Client: How does an antibody grip a largely helical surface where greasy side chains lie among charged ones? Covering the first is favorable, but burying the second without a partner is costly. My target is the Immunity protein 30 domain-containing protein from Komagataeibacter xylinus.

Target sequence: MIYEGPRDMTDQEIEAVLSDSAAGARRRIEAVLSAIYYGECEWAGDILIKEFSRADEDERISLCILSGTYYLMRKTTYRIRESLALAKAFHKTVNKQIPYAEGTVQDCIEELEHCMKIFGKK

Starting antibody Fv: VH: QVQLVQSGAEVKKPGASVKVSCKASGYHFILDVSHWVRQAPGQGLEWMGNIIFFFNKTNYAEKFKNRVTMTRDTSISTAYMELSRLRSDDTAVYYCARSTMSAGFLYWGQGTLVTVSS VL: DIVMTQSPLSLPVTPGEPASISCRSSQNLLYHGLFDYLEWYLQKPGQSPQLLIYKASRRFSGVPDRFSGSGSGTDFTLKISRVEAEDVGVYYCFQSLQLPLTFGQGTKVEIK

Predicted structure:
């Protein structure tokens, strides 16, 4: 029986993967996931927003899930309005022929709006 | 279009093992989780465990923990469930299902009937 | 383990009329005040289960809007505003908050 969580990548390893134009989508998502679990909170938020902006559609669907995870787990509102704006823009263009895609993006939007309410100002 | 296709029906004797496969086609989701759910004849659904593909991390219901092994092969998008030391009350349809880490069982296989009889 | 209890276990219905199924969890399913990790599945005769509702009230893509979920905490309801012949089968509530993940007993909906 094998138990493995997300690989704990060093900050340098994460940056190397994300700066490598030849890295595949799975490697990039692994790096983002390691950042949101183990990295400094604002640095991880910066990575998440940057990767969302440059990702293709399939990666953006996954990054929506990671965005919700980040804000819920870290209990933060760091740049959350930017994340929400990116998710809302993506919702307008997401391929509705992928049956889970629109719902996943909509859930991300609702999760971020809820985090703003709960973790925002008193 | 996403489709989960399971291996065919099995007939086993008590004490044997069974390994059921579940292959996804048309499915491309990086953060998927594969679950196994069984249903004895005329009974409800019973969750057995899952495997988080990305992390190769398993979680088993306590009832099955010492008899079940869940594995995956990411290169062919296939999950496996092996149940050992079979007994007659293991007779059931075994379903695979795929979820994300944040949503429900989005896709289900067709089910695999495993019959355990002496 | 979180025990999921459905009521009724058998529900004969007349087409065109509403139907309602109750689900109670032995523990609170509301995650950090954000979402209830409660799902509803339908298993039509001879078929695999299919997702209807997740996070207590969110319809899955392609599910008709005559299905609605409500409730929070420990008490949840699935409603069908106008039952159709294709809605027959067994409905299960399911909690996805805490391992082991657990189903309710099922509610068999059939045309009377």
């Amino acid at each position: 029986m094998i138990y493995e969580g997300p690989r704990d990548m060093t900050d340098q390893e994460i940056e190397a993967v994300l700066s490598d134009s030849a890295a595949g989508a799975r490697r990039r998502i692994e790096a983002v996931l390691s950042a949101i679990y183990y990295g400094e909170c604002e640095w991880a938020g910066d990575i998440l927003i940057k990767e969302f902006s440059r990702a293709d559609e399939d990666e953006r669907i996954s990054l929506c899930i990671l965005s919700g995870t980040y804000y819920l787990m870290r209990k933060t509102t760091y740049r959350i309005r930017e994340s929400l704006a990116l998710a809302k823009a993506f919702h307008k263009t997401v391929n509705k022929q992928i049956p889970y895609a629109e719902g996943t993006v909509q859930d991300c939007i609702e999760e971020l709006e809820h985090c703003m309410k709960i973790f925002g100002k008193k | 279009q996403v489709q989960l296709v399971q291996s065919g029906a099995e007939v086993k004797k008590p004490g044997a093992s069974v390994k059921v496969s579940c292959k996804a086609s048309g499915y491309h989701f990086i953060l998927d989780v594969s679950h196994w759910v069984r249903q004895a004849p005329g009974q409800g659904l019973e969750w057995m465990g899952n495997i988080i593909f990305f992390f190769n991390k398993t979680n088993y219901a306590e009832k099955f923990k010492n008899r079940v092994t869940m594995t995956r092969d990411t290169s062919i998008s296939t999950a496996y469930m092996e149940l050992s030391r079979l007994r007659s009350d293991d007779t059931a349809v075994y379903y695979c299902a795929r979820s994300t880490m944040s949503a429900g069982f989005l896709y289900w296989g067709q089910g695999t009937l495993v019959t355990v009889s002496s | 383990d979180i025990v999921m209890t459905q009521s009724p276990l058998s529900l004969p219905v007349t087409p065109g009329e509403p139907a309602s199924i109750s689900c109670r969890s032995s523990q609170n399913l509301l995650y950090h005040g954000l979402f209830d990790y409660l799902e509803w599945y339908l298993q039509k005769p001879g078929q695999s289960p299919q997702l209807l509702i997740y996070k207590a009230s969110r319809r899955f893509s392609g599910v008709p809007d005559r299905f609605s979920g409500s409730g929070s905490g420990t008490d949840f309801t699935l409603k069908i505003s106008r039952v159709e012949a294709e809605d027959v089968g067994v409905y299960y509530c399911f909690q996805s908050l805490q391992l082991p993940l657990t189903f309710g007993q099922g509610t068999k909906v059939e045309i009377k």

Consultant: We can take that swap by swap, judging each variant against the current lead. All structures and binding changes here come from computer prediction, with nothing measured at the bench. HC and LC mark the antibody's heavy and light chains, and residues without a prefix belong to the target. Numbering is sequential along each chain and follows no antibody scheme.

Client: Can the LC K55S variant out-bind the starting design?

Consultant: No, it is predicted to fall far short. LC K55, in CDR-L2, forms a salt bridge with E111. Serine is short and uncharged, and the variant has no reliable binding pose, which suggests that pairing this acid matters.

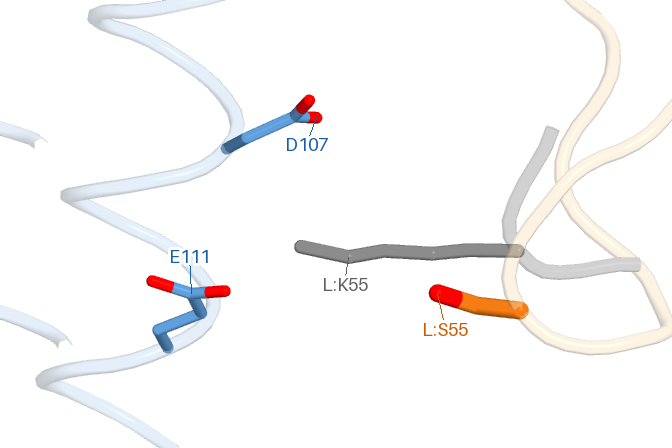
LC K55S near D107 and E111, with the old side chain gray, the new one orange and target residues blue. The close-ups each come from a single predicted structure, whose polar contacts are dashed; the text follows the consensus of the predictions, so the two can differ.

Client: Is HC I30L with HC L31F predicted to strengthen or weaken binding?

Consultant: Neither; predicted binding stays about the same. In CDR-H1, the new leucine still rests against R26 and I29, and the phenylalanine against I29, I65 and L66. A backbone hydrogen bond to R26 passes from HC position 30 to HC F54, which leaves L33. These hydrophobic replacements seem to do much the same job, and neither is kept.

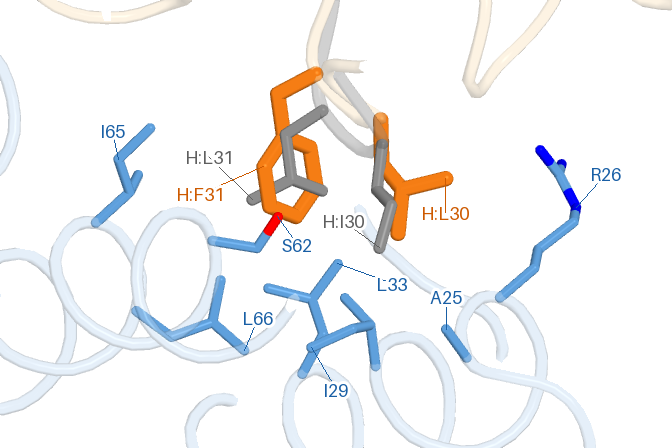
HC I30L and HC L31F among R26, I29, L33, I65 and L66.

Client: Would the antibody bind better or worse after HC S102A plus LC L34R?

Consultant: Worse, by the prediction. HC S102 in CDR-H3 only grazes I65, while LC L34 in CDR-L1 lies against L72 and H114. The variant cannot be placed with confidence. Arginine may suit that leucine's surroundings poorly, but the effects of the swaps can't be separated.

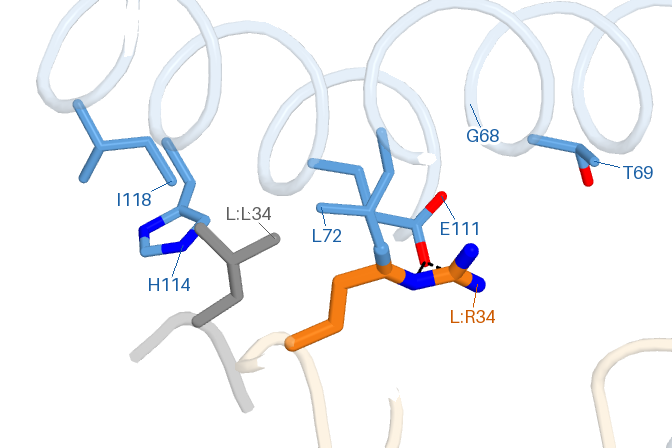
LC L34R near L72, E111, H114 and I118.

Client: True or false: the LC F35V variant and the current lead bind about equally?

Consultant: False; the variant is predicted to bind far worse. The ring of LC F35, in CDR-L1, lies against E111, and with valine no dependable pose emerges. Valine may be too short to supply that packing.

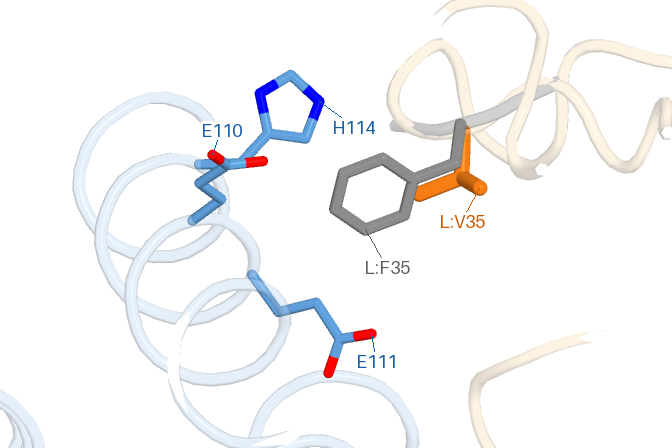
LC F35V laid onto the earlier design's pose, beside E110, E111 and H114.

Client: Does HC S102G strengthen the antibody's hold?

Consultant: No, modelled binding stays roughly where it is. The pose shifts, a faint contact with I65 gives way to a faint one with M1, and HC F54 meets R26. The serine hydroxyl apparently contributes little. The starting design remains the current lead.

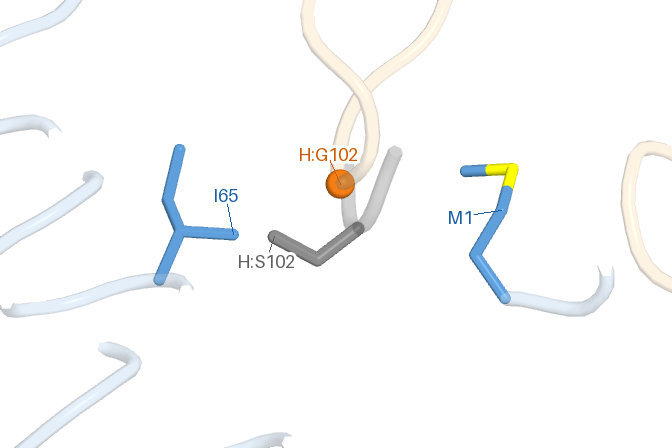
HC S102G with M1 and I65.

Client: Can HC S102R combined with LC Y54S out-bind the current lead?

Consultant: Yes, by a wide predicted margin. In a shifted pose, HC R102 forms a salt bridge with E111 and hydrogen bonds to T69 and the backbone of I65. In the framework, LC S54 gives up the tyrosine's hydrogen bond and packing with D107. Arginine's long reach to polar partners is the likelier source of the gain, though this variant doesn't isolate it. Both swaps carry forward.

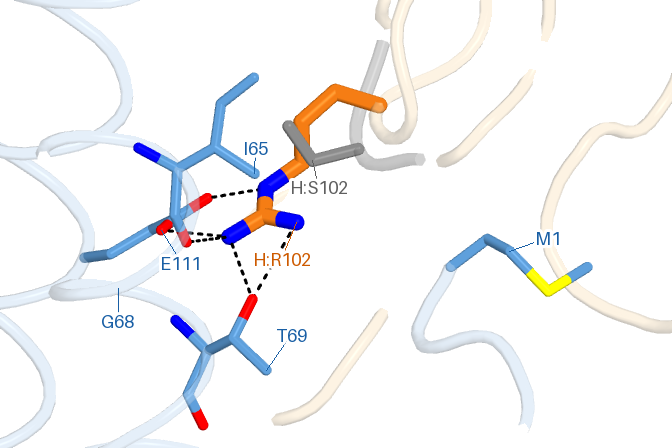
HC S102R with M1, I65, G68, T69 and E111.

Client: Is HC I30D predicted to strengthen or weaken binding?

Consultant: It is predicted to weaken it. HC I30 now only brushes A25 and S62, and aspartate just reaches R26 without forming a salt bridge. Such light contacts explain little, though an unpaired charge near the hydrophobic patch may be costly.

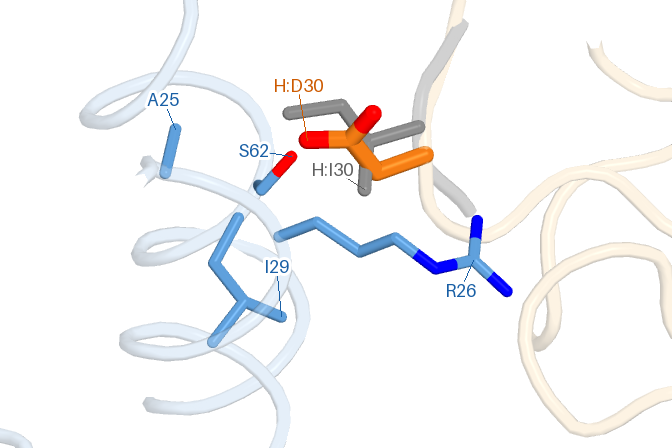
HC I30D near A25, R26, I29 and S62.

Client: Would binding be better or worse after HC F29S?

Consultant: Neither; it is expected to be similar. HC F29 in CDR-H1 covers I61, S62, I65 and Y100, whereas serine makes no lasting contact. However, HC I30 settles against R26, and HC F55 against E4 and Y37, which may compensate. The swap isn't kept.

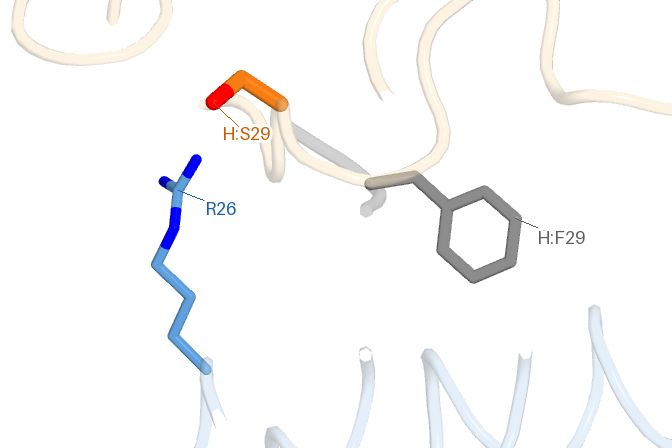
HC F29S with R26, the old binder laid onto the new pose.

Client: Suppose I claim that LC R58Q and the current lead bind about equally. True or false?

Consultant: False; computed binding is worse. LC R58 in CDR-L2 forms salt bridges with D107 and E110, which neutral glutamine hardly reaches. As with LC K55, the acidic stretch seems to want a positive partner.

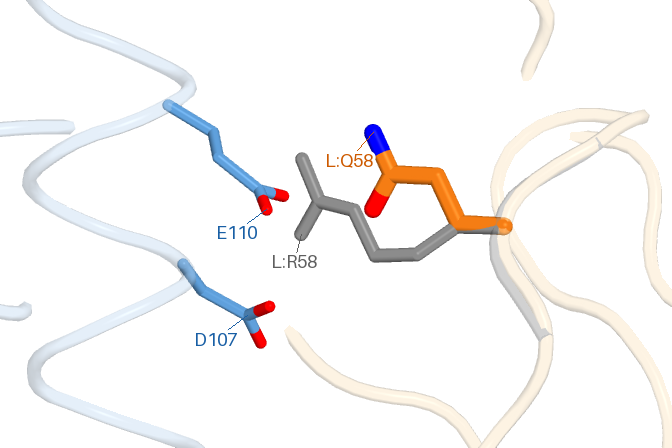
LC R58Q with D107 and E110, the old binder laid onto the new pose.

Client: Does LC H32R together with LC L34S tighten the hold?

Consultant: No, predicted binding gets weaker. In CDR-L1, LC H32 has a backbone hydrogen bond to H114; arginine instead lies along M73 and K75 and bonds to the M73 backbone. LC S34 picks up a backbone bond to H114 but loses the leucine's packing against E111 and H114. That lost nonpolar contact is a plausible cause, although either swap could be responsible.

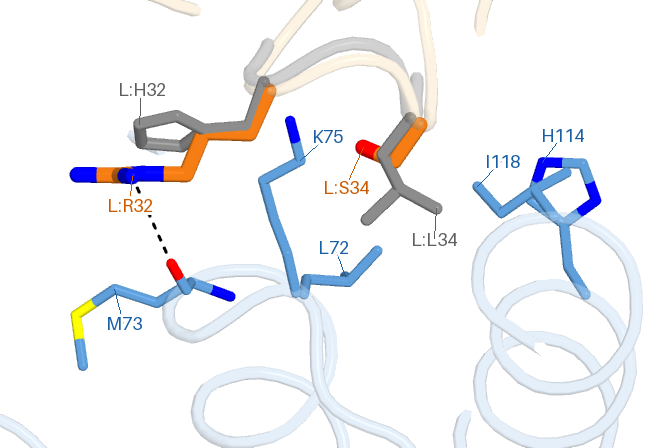
LC H32R and LC L34S near L72, M73, K75, H114 and I118, the old binder laid onto the new pose.

Client: Can the HC F29W variant out-bind the current lead?

Consultant: No, the prediction is a tie. Tryptophan keeps I61 and Y100 and trades S62 and I65 for P99. Elsewhere, HC L31 gains L66 while HC R102 loses its hydrogen bonds to I65 and T69. With serine also tolerated, size seems to matter little at HC position 29, and phenylalanine stays.

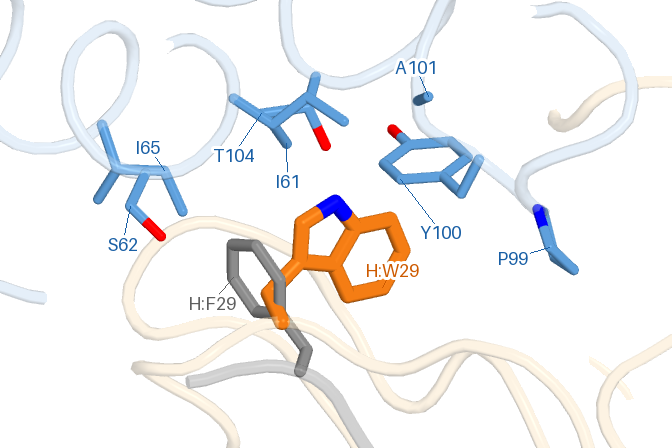
HC F29W among I61, S62, I65, P99 and Y100.

Client: Is LC L34V expected to strengthen or weaken binding?

Consultant: It is expected to strengthen it. Leucine touches E111 and H114, whereas valine nestles among L72, H114, I118 and F119 and makes a backbone hydrogen bond to H114. Nearby, LC Y31 gains packing and a hydrogen bond with L72. The compact, branched side chain probably lets the loop sit more snugly on this hydrophobic patch. The swap joins the current lead.

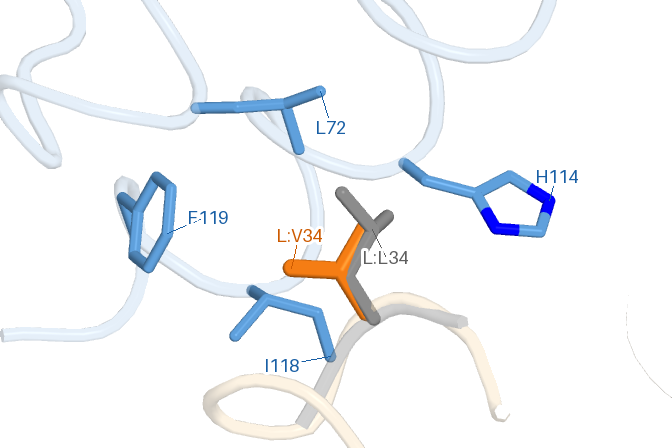
LC L34V with L72, H114, I118 and F119, the old binder laid onto the new pose.

Client: Would the antibody bind better or worse with HC F29Y and HC F55L?

Consultant: Far worse, according to the prediction. Tyrosine keeps the contacts with I61 and Y100. In CDR-H2, HC L55 keeps L33 but exchanges P6 for Y3, while HC V33 and HC N50 lose Y3 and HC Y27 loses P99. The tolerance seen at HC position 29 casts suspicion on removing the HC F55 ring, but neither swap appears alone.

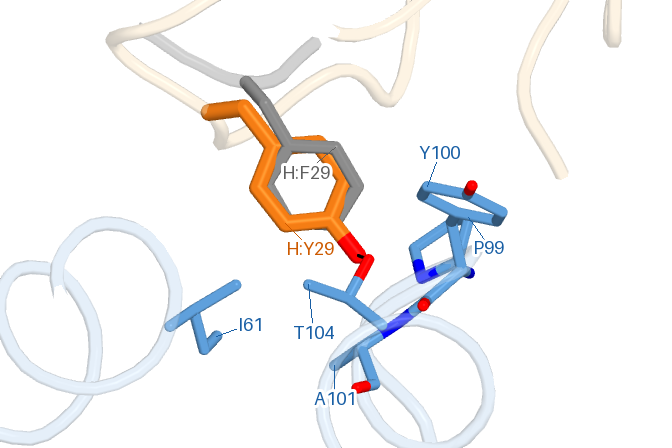
HC F29Y near I61, P99, Y100, A101 and T104.

Client: True or false: the LC H32N variant binds about as well as the current lead?

Consultant: False; it is modelled to bind better. Histidine here leans on K75 and F119. Asparagine keeps K75 and adds a hydrogen bond to the L72 backbone, for which its small amide seems well shaped. Farther away, HC Y27 gains a hydrogen bond to D58, which may also help. This swap is kept.

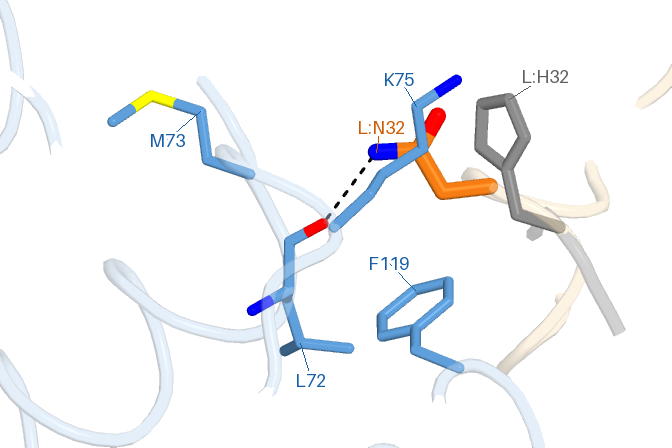
LC H32N with L72, M73, K75 and F119.

Client: Does LC F35I strengthen the grip on the target?

Consultant: No, predicted binding is roughly unchanged. Isoleucine keeps E111 and touches L72 in place of H114, so a ring appears dispensable. It may offer bulk that valine lacks, although the valine swap sits in a different background. The current lead keeps LC F35.

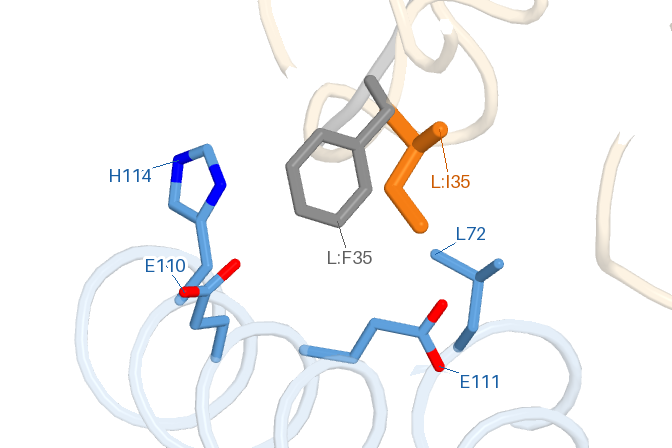
LC F35I with L72, E110, E111 and H114.

Client: Can the LC S54Y variant out-bind the current lead?

Consultant: Yes, it is predicted to. Serine has no stable contact, while the restored tyrosine packs against D107 and hydrogen bonds to it, and LC F60 gains Y100. Tyrosine is kept. This supports the inference that HC S102R drives the gain in the earlier pair, despite the loss of LC Y54.

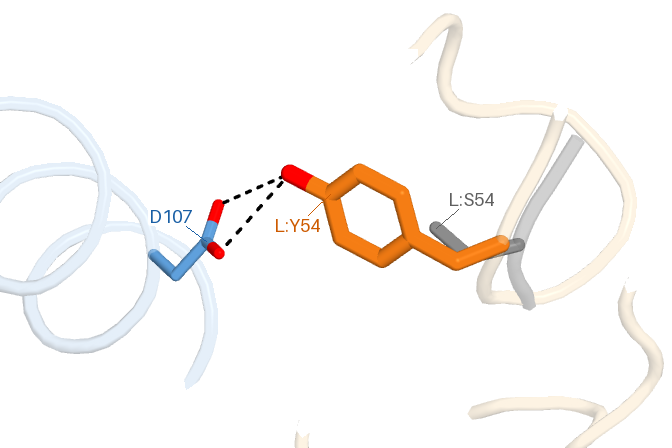
LC S54Y beside D107.

Client: Is LC N32W predicted to strengthen or weaken binding?

Consultant: It is predicted to weaken it greatly. Tryptophan touches K75 and F119, as histidine does, but forfeits asparagine's bond to the L72 backbone, and LC Y31 loses M73. A bulky ring seems a poor substitute for that small polar contact.

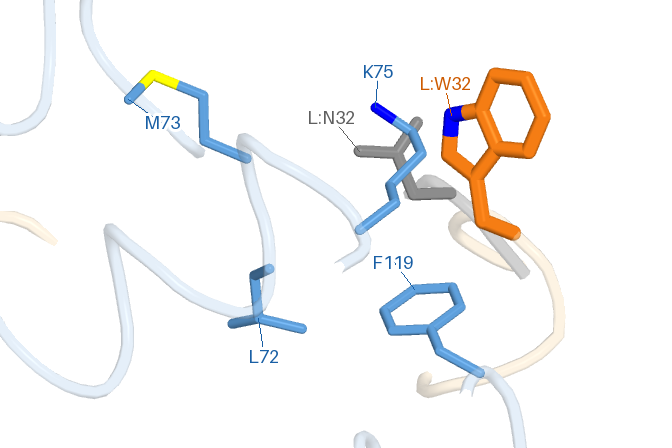
LC N32W with L72, M73, K75 and F119.

Client: Which design comes out best overall?

Consultant: The one carrying HC S102R, LC H32N and LC L34V, with the original LC Y54 back in place. It is predicted to bind far better than the start, and its interface is modelled with confidence.

Final design: VH: QVQLVQSGAEVKKPGASVKVSCKASGYHFILDVSHWVRQAPGQGLEWMGNIIFFFNKTNYAEKFKNRVTMTRDTSISTAYMELSRLRSDDTAVYYCARSTMRAGFLYWGQGTLVTVSS VL: DIVMTQSPLSLPVTPGEPASISCRSSQNLLYNGVFDYLEWYLQKPGQSPQLLIYKASRRFSGVPDRFSGSGSGTDFTLKISRVEAEDVGVYYCFQSLQLPLTFGQGTKVEIK

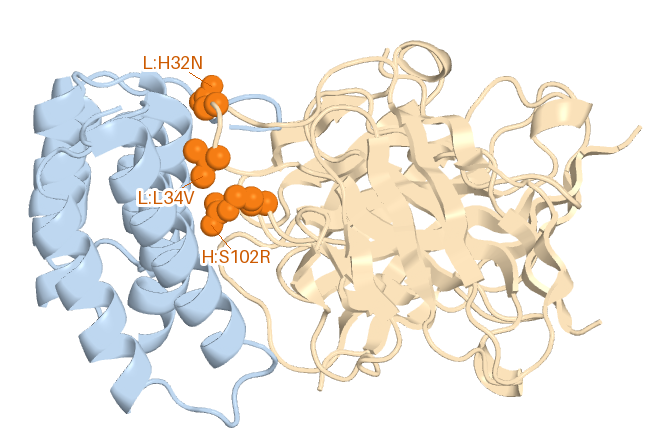
The whole final complex, with the target pale blue, the binder pale orange and side chains that differ from the start as orange spheres.

Client: So what does this target want from a binder?

Consultant: The predictions favor long, positive side chains facing its acidic helix: LC K55 and HC R102 at E111, and LC R58 at E110, with LC Y54 hydrogen bonding to D107. In CDR-L1 they favor a small amide at LC 32 for the L72 backbone, a compact hydrophobic residue at LC 34 for L72, I118 and F119, and a larger one, phenylalanine or isoleucine, at LC 35.

On the heavy chain, they favor nonpolar residues at HC 30 and 31 against the patch around I29 and I65, and possibly a ring at HC 55, while HC 29 accepts very different sizes. They argue against neutralizing LC K55 or LC R58, placing aspartate at HC 30, shrinking LC 35 to valine or putting tryptophan at LC 32. Arginine and serine at LC 34 also look unfavorable, though that evidence comes only from paired swaps.